The target is a DUF3859 domain-containing protein from Alteromonadales. Its binding site comprises an exposed β-strand near the N-terminus, a neighbouring strand from later in the chain, and nearby loops.

Target sequence: MSKLRMFFEISSYGIYENWDEKSKSLPKIKTFTTNIPTQLEIEFGFILKAKKSKGKRLDWTIFHPDVPDESGETMPPFQGVVYVRNNDWEFYLGDTVWAPIHDKIGDWRMVIACDGKVIAQKTFSLLVEHGDSEIQFWKKEAIRAVLNH

Starting minibinder, 66 residues: MIEVNIEIDKDSIVVIVEDKESGFMRVYILEFETDEEFREALEEVPEAIEEGIEEVLKGVKKMKNQ

Co-folded model of the target and the binder:
Amino acid sequence: MSKLRMFFEISSYGIYENWDEKSKSLPKIKTFTTNIPTQLEIEFGFILKAKKSKGKRLDWTIFHPDVPDESGETMPPFQGVVYVRNNDWEFYLGDTVWAPIHDKIGDWRMVIACDGKVIAQKTFSLLVEHGDSEIQFWKKEAIRAVLNH
Amino acid sequence: MIEVNIEIDKDSIVVIVEDKESGFMRVYILEFETDEEFREALEEVPEAIEEGIEEVLKGVKKMKNQ
């Protein structure tokens, strides 16, 4: 007899269509990728499915690059808590690139834990679009064309 | 490569199935309070592994078909 009750999974990850956080619907996945072009308003993250876990506390953390606050001090990791609302529940953990874009370049590690146990994690690489820009430009333009179609 | 990790403590068995390349993963938490419930939970682990692998691979296929 199966007693498989509680499980968690990543159902999608990458670049999502922008949406309103006040909406009751989840964002729509555009592209499965961990390589994110660092552009204003790009939405990236992952969707967690939580099964048979209603009422469980989930602790999420986003480890970002050295992004300064208003005083110029590096911000701590972003953190929060959510409670699973029903036994077939989905949750989006993600972020949107804001100005200035330079300090968002680097690795963004997103982690969800339940009772101290990591149940989902994903690292996104926010990529430089300058420097060797002619080579990067050609590669990114090809990728962007595929992603937008 | 799919990696399976099993963690057991005093009140739960955690089964972690992950495709290391893509990072698709599924985590099962099998809770128990008694020795009998632990034995029952332990009997579920092979099914969790099989189901977890199937579902992780479906995610990978979905990614590659986009």

All structures and binding changes here are computational predictions, not experimental observations. Initially, Met25, Val27 and Ile29 in the binder's third strand paired backbone to backbone with target Ile10, Phe8 and Met6, while the end of its helix lay against target Phe32. Each candidate was a set of binder edits made to, and compared with, the parent sequence, meaning the best design so far.

## Candidate 1: Ser12, Glu44, Leu57

The edits were alanine in place of Ser12, aspartate in place of Glu44 and arginine in place of Leu57. Ser12, on the second strand, had grazed target Lys117; on the helix, Glu44 had touched target Lys3 and Leu57 had no lasting partner. The candidate ranked about the same. Ala12 met target Lys117, and binder Asp44 and Asp11 formed salt bridges with target Arg5 and Lys117 respectively, perhaps too exposed to water to add much.

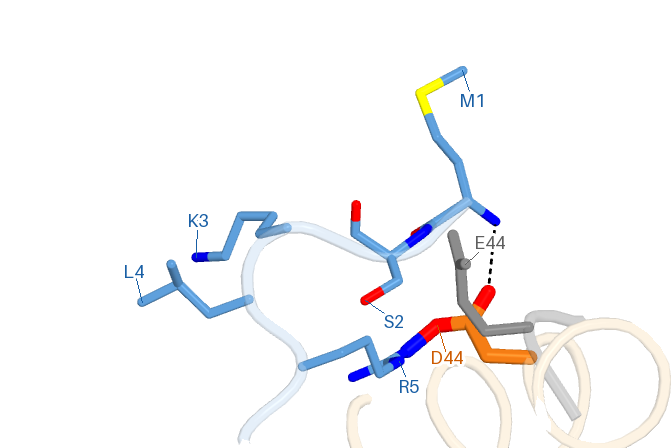
Aspartate (orange) in place of Glu44 (gray), with target Lys3, Leu4 and Arg5 in blue. Here and below, any dashes link polar atoms that lie close in one sampled model; the text counts only contacts that most of the models share.

## Candidate 2: Val27

Asparagine went in place of Val27, whose side chain had rested on target Ile119. Predicted affinity decreased sharply. Asn27 kept the strand pairing and even added a hydrogen bond to the backbone of target Val118. That probably could not repay stripping water from an amide to set it against a hydrophobic residue.

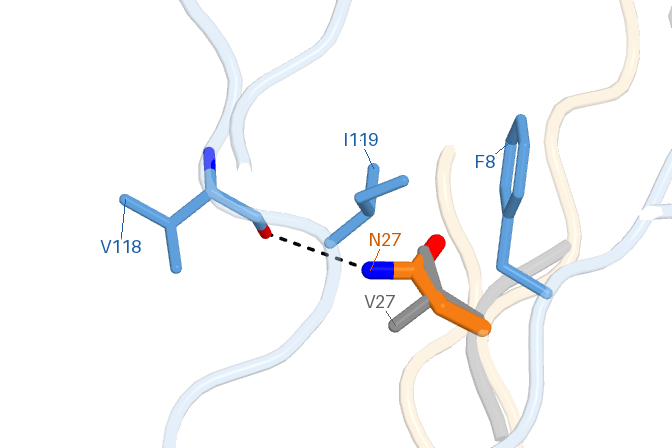
Asparagine in place of Val27, near target Phe8, Val118 and Ile119.

## Candidate 3: Glu47, Gln66

Leucine went in place of both helix residue Glu47, which had brushed target Ser2, and terminal Gln66, which had touched target Phe32. This ranked worse. Leu66 still met Phe32, while Leu47 found no partner, so the added hydrophobic surface may have been left mostly exposed.

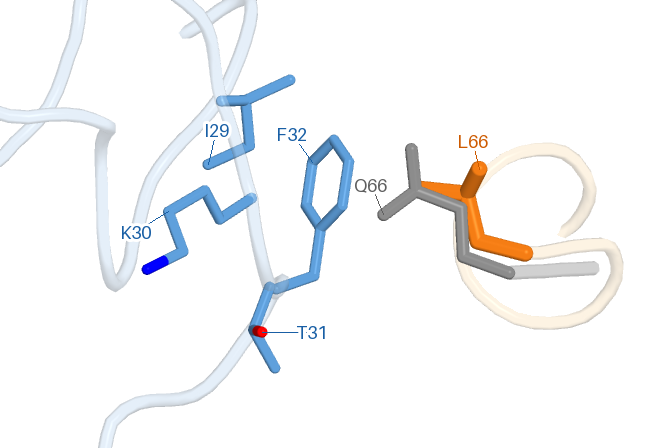
Leucine in place of Gln66, near target Thr31 and Phe32.

## Candidate 4: Met25, Glu40, Met63

This candidate had isoleucine in place of Met25, tryptophan in place of Glu40 and tyrosine in place of Met63. Met25 had touched target Ile10 and Ala120; on the helix, Met63 had touched target Phe32 and Glu40 nothing consistently. Predicted affinity held level. Ile25 lost Ala120, Tyr63 switched to target Tyr13, and Trp40 stayed unengaged. New salt bridges from helix glutamates to target Arg5 may have offset the losses.

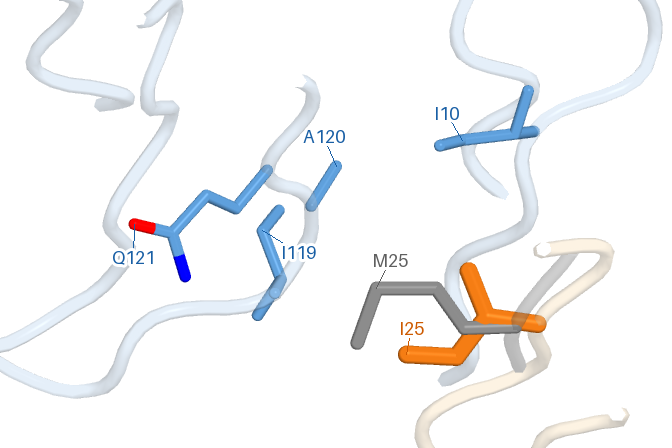
Isoleucine in place of Met25, near target Ile10 and Ala120.

## Candidate 5: Ser12, Gly59

Alanine in place of Ser12, beside target Lys117, returned with asparagine in place of Gly59, a helix residue without a regular partner. Predicted affinity increased, and both edits entered the parent sequence. Asn59 lightly touched target Glu9, Ile10 and Ser11, binder Asp11 paired with Lys117, and binder Glu55 no longer sat close to the like-charged Glu9. Better electrostatics may have helped, though neither edit was tested alone.

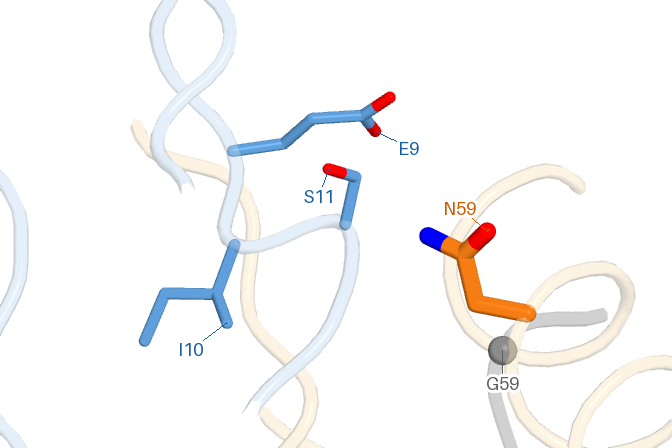
Asparagine in place of Gly59, near target Glu9, Ile10 and Ser11.

## Candidate 6: Phe24, Met25, Glu31

The third strand took isoleucine in place of Phe24, asparagine in place of Met25 and lysine in place of Glu31. On the target, Phe24 had covered Ile10, Tyr13 and Phe32, Met25 had touched Ile10 and Ala120, and Glu31 had met Met6 and paired with Lys56. The result ranked far worse.

Ile24 kept only Tyr13, and Asn25 hydrogen-bonded to target backbone but lost Ala120. Lys31 gained a salt bridge with target Asp115 while facing the positive Lys56. Lost hydrophobic contact was a likely contributor.

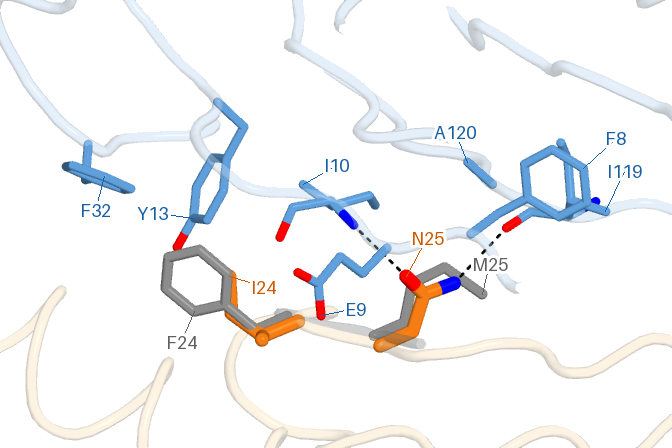
Asparagine in place of Met25 and isoleucine in place of Phe24, near target Ile10, Tyr13, Phe32 and Ala120.

## Candidate 7: Met25, Val27

Isoleucine in place of Met25 came with tyrosine in place of Val27, altering the pair that covered target Ile10, Ala120 and Ile119. There was a large decrease in predicted affinity. Ile25 again lost Ala120, while Tyr27 reached both Ile119 and Ala120. Since isoleucine had been tolerated in candidate 4, crowding by the tyrosine ring seemed the likelier cause.

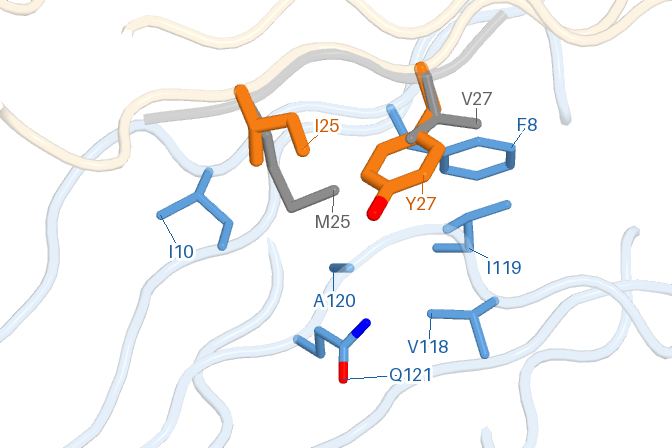
Tyrosine in place of Val27 and isoleucine in place of Met25, near target Ile10, Ile119 and Ala120.

## Candidate 8: Met63

The only edit was valine in place of Met63, which had leaned on target Phe32. It ranked better and was carried forward. Val63 touched both target Tyr13 and Phe32, while binder Asn59 and Lys62 gained hydrogen bonds to the backbone of target Ile10 and Ser11 respectively. The shorter side chain plausibly let the helix settle closer.

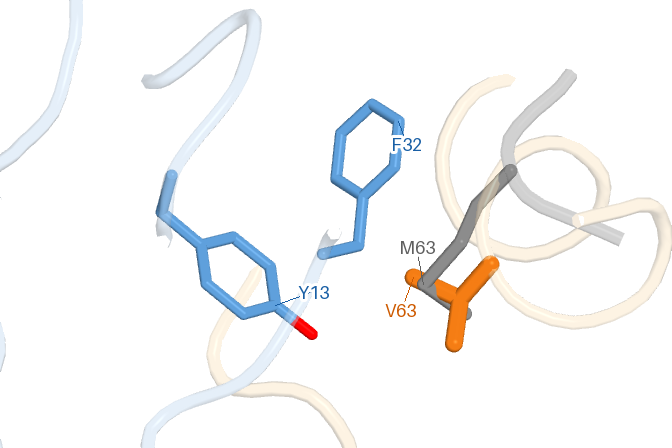
Valine in place of Met63, near target Tyr13 and Phe32.

## Candidate 9: Arg26, Val27

Lysine went in place of Arg26, which had touched target Phe7 and formed a salt bridge with target Glu9, and methionine in place of Val27, over target Ile119. Predicted affinity decreased greatly. Lys26 kept its neighbours but lost the salt bridge. Met27 still met Ile119, yet binder Met25 left target Ala120, suggesting that the longer side chain disturbed the fit. Either edit could have been responsible.

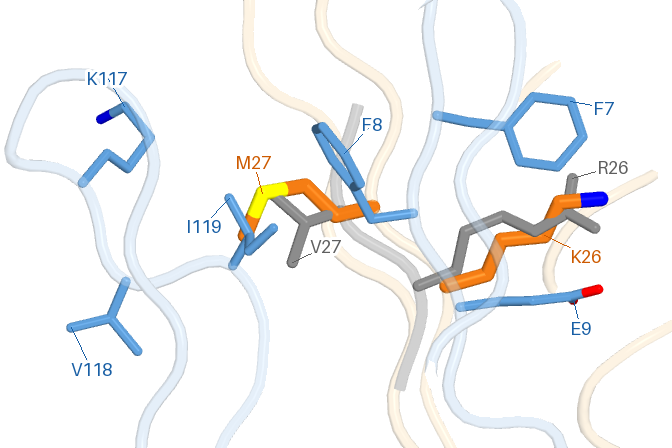
Methionine in place of Val27 and lysine in place of Arg26, near target Phe7, Glu9 and Ile119.

## Candidate 10: Gly23

Valine went in place of Gly23, which began the third strand and had skimmed target Ile10 and Lys122. The candidate ranked far worse. Val23 gained contact and a backbone hydrogen bond with Lys122, but binder Ser22 lost its own bond there, and binder Asn59 its bond to Ile10. Glycine may have allowed a backbone shape or close approach that a side chain hindered.

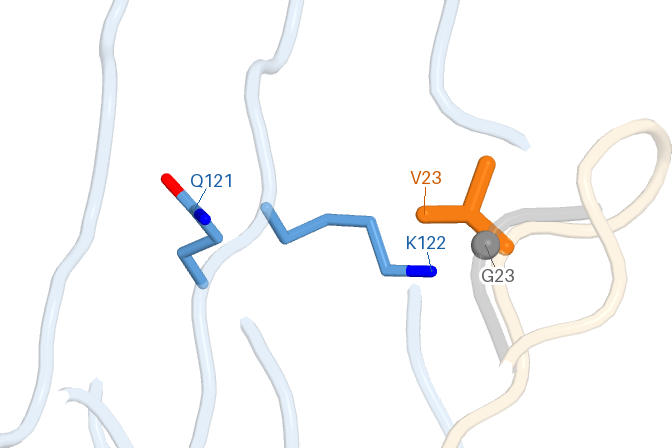
Valine in place of Gly23, near target Gln121 and Lys122.

## Candidate 11: Glu40

Aspartate in place of Glu40 shortened a helix residue that had only just reached target Arg5. Predicted affinity was essentially unchanged, and the parent sequence stayed. Asp40 made no lasting contact, consistent with a peripheral position.

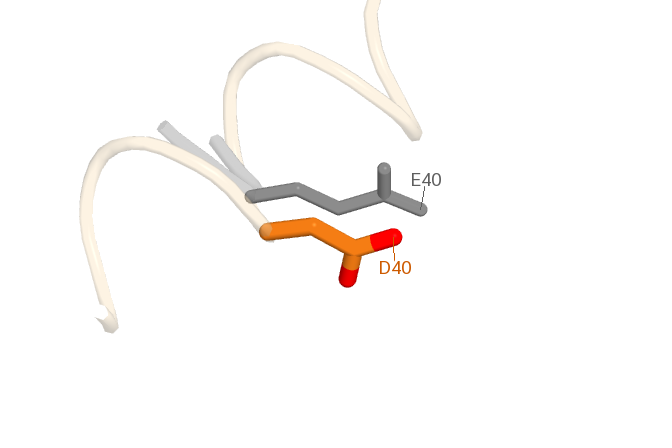
Aspartate in place of Glu40, with no target residue near enough to show.

## Candidate 12: Ile6, Asp9, Val63

The first strand received valine in place of Ile6, which had no target partner, and glutamate in place of Asp9, which had paired with target Lys117. Methionine also went in place of Val63, against target Tyr13 and Phe32. Together they ranked worse. Glu9 on the binder kept the salt bridge, but Met63 lost Tyr13. Undoing candidate 8 probably explained at least part of the decline.

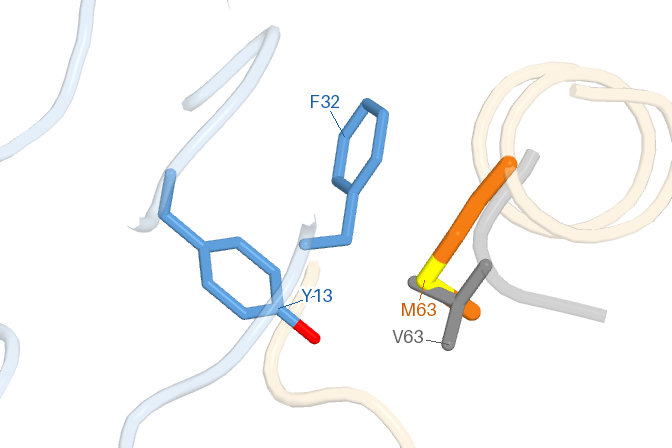
Methionine in place of Val63, near target Tyr13 and Phe32.

## Candidate 13: Ala12, Glu51

Tyrosine went in place of Ala12, which had grazed target Lys117, and leucine in place of Glu51, an unengaged helix residue. Predicted affinity decreased. Tyr12 lay against Lys117 and Leu51 found no partner. Binder Glu55 again approached the like-charged target Glu9, but the contacts gave no clear explanation.

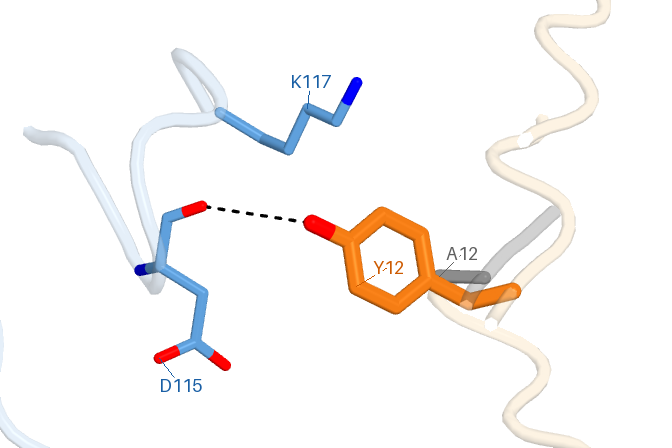
Tyrosine in place of Ala12, near target Asp115 and Lys117.

## Candidate 14: Asn59

Glutamine went in place of Asn59, which had hydrogen-bonded to the backbone of target Ile10. This ranked worse. That bond disappeared, binder Lys62 lost target Ser11 and Phe32, and binder Val63 lost target Tyr13. One extra methylene apparently nudged the helix end away.

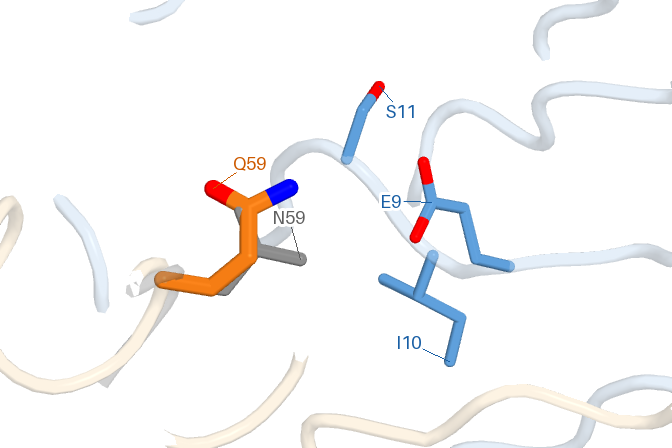
Glutamine in place of Asn59, near target Glu9, Ile10 and Ser11.

## Candidate 15: Met25, Glu51, Glu55

The edits were tryptophan in place of Met25, arginine in place of Glu51 and aspartate in place of Glu55. Met25 had covered target Ile10 and Ala120, Glu51 had been free, and Glu55 had brushed target Glu9. Predicted affinity decreased steeply. Trp25 kept the strand pairing but shifted onto target Ile119, Arg51 stayed free, and Asp55 sat near Glu9. Excess bulk and charge repulsion were both plausible causes.

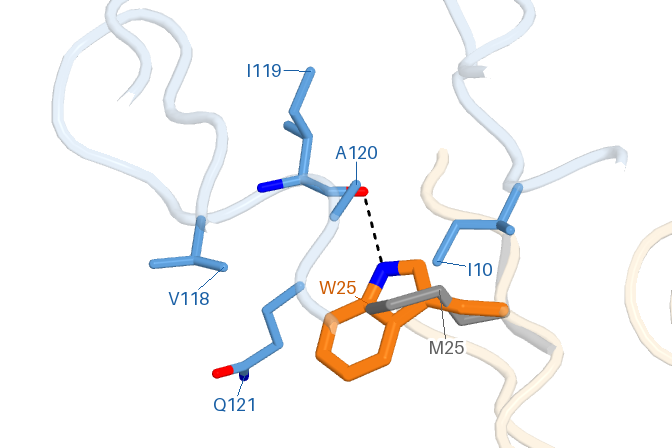
Tryptophan in place of Met25, near target Ile10, Ile119 and Ala120.

## Candidate 16: Met1, Glu47, Glu55

Glycine went in place of both Met1 and Glu55, with aspartate in place of Glu47. Only Glu55 had touched the target, lightly, at Glu9. The candidate ranked better, and all three edits were kept. Neither glycine engaged the target and Asp47 grazed target Arg5, while binder Phe24, Tyr28 and Ile29 gained contacts with target Ser11, Arg5 and Cys114 respectively. Removing an acid near Glu9 may have helped, though that edit was never isolated.

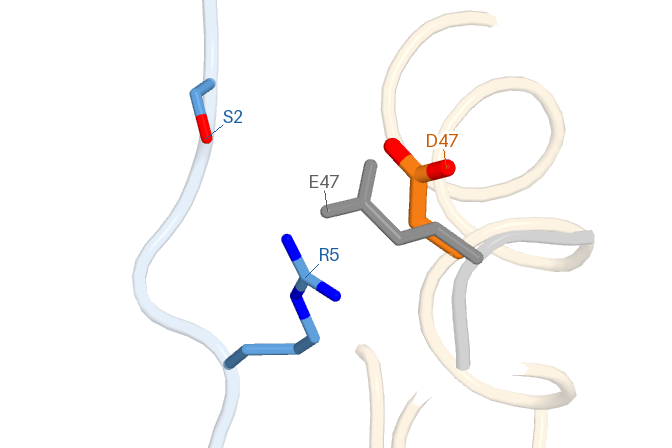
Aspartate in place of Glu47, near target Ser2 and Arg5.

## Candidate 17: Val14, Gly23, Ile29

This candidate carried glutamate in place of Val14, methionine in place of Gly23 and leucine in place of Ile29. On the target, second-strand Val14 had touched Lys117, Gly23 had skimmed Ile10 and Lys122, and Ile29 had covered Met6, Phe8 and Cys114. Predicted affinity decreased. Glu14 and Leu29 kept those partners, while Met23 bonded to Lys122 and binder Ser22 lost its bond there. The resemblance to candidate 10 made position 23 the main suspect.

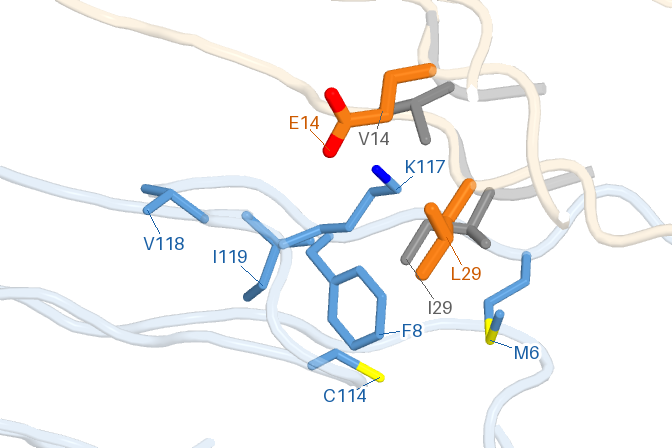
Leucine in place of Ile29 and glutamate in place of Val14, near target Met6, Phe8, Cys114 and Lys117.

## What the predictions favored

The best design was candidate 16, which ranked far better than the start and carried Gly1, Ala12, Asp47, Gly55, Asn59 and Val63.

Final sequence: GIEVNIEIDKDAIVVIVEDKESGFMRVYILEFETDEEFREALEEVPDAIEEGIEGVLKNVKKVKNQ

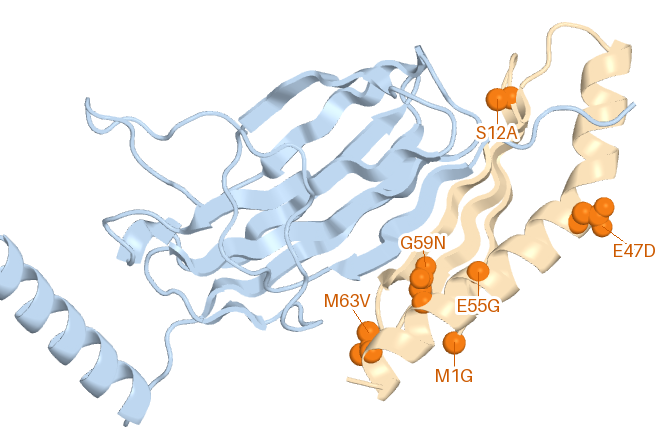
The final complex, with the target pale blue, the binder pale orange and side chains that differ from the start as orange spheres.

The predictions favored a binder strand paired with target Met6, Phe8 and Ile10, bearing modestly sized hydrophobic side chains: Met25, Ile29 and especially the compact Val27 over target Ile119. Around these, the best binder retained Gly23, aromatic Phe24, Arg26 against target Glu9, and acids facing target Lys56 and Lys117, though only the glycine was tested alone. On the helix, they favored a short amide at 59 for the target backbone and a small hydrophobic residue at 63 against target Tyr13 and Phe32.

They disfavored a side chain at binder position 23, a longer amide at 59 and, mostly on the evidence of combined edits, polar or larger residues at 25 and 27 and possibly an acid at 55. Extra hydrogen bonds to the target were no guarantee of higher predicted affinity when they came at the expense of this close fit.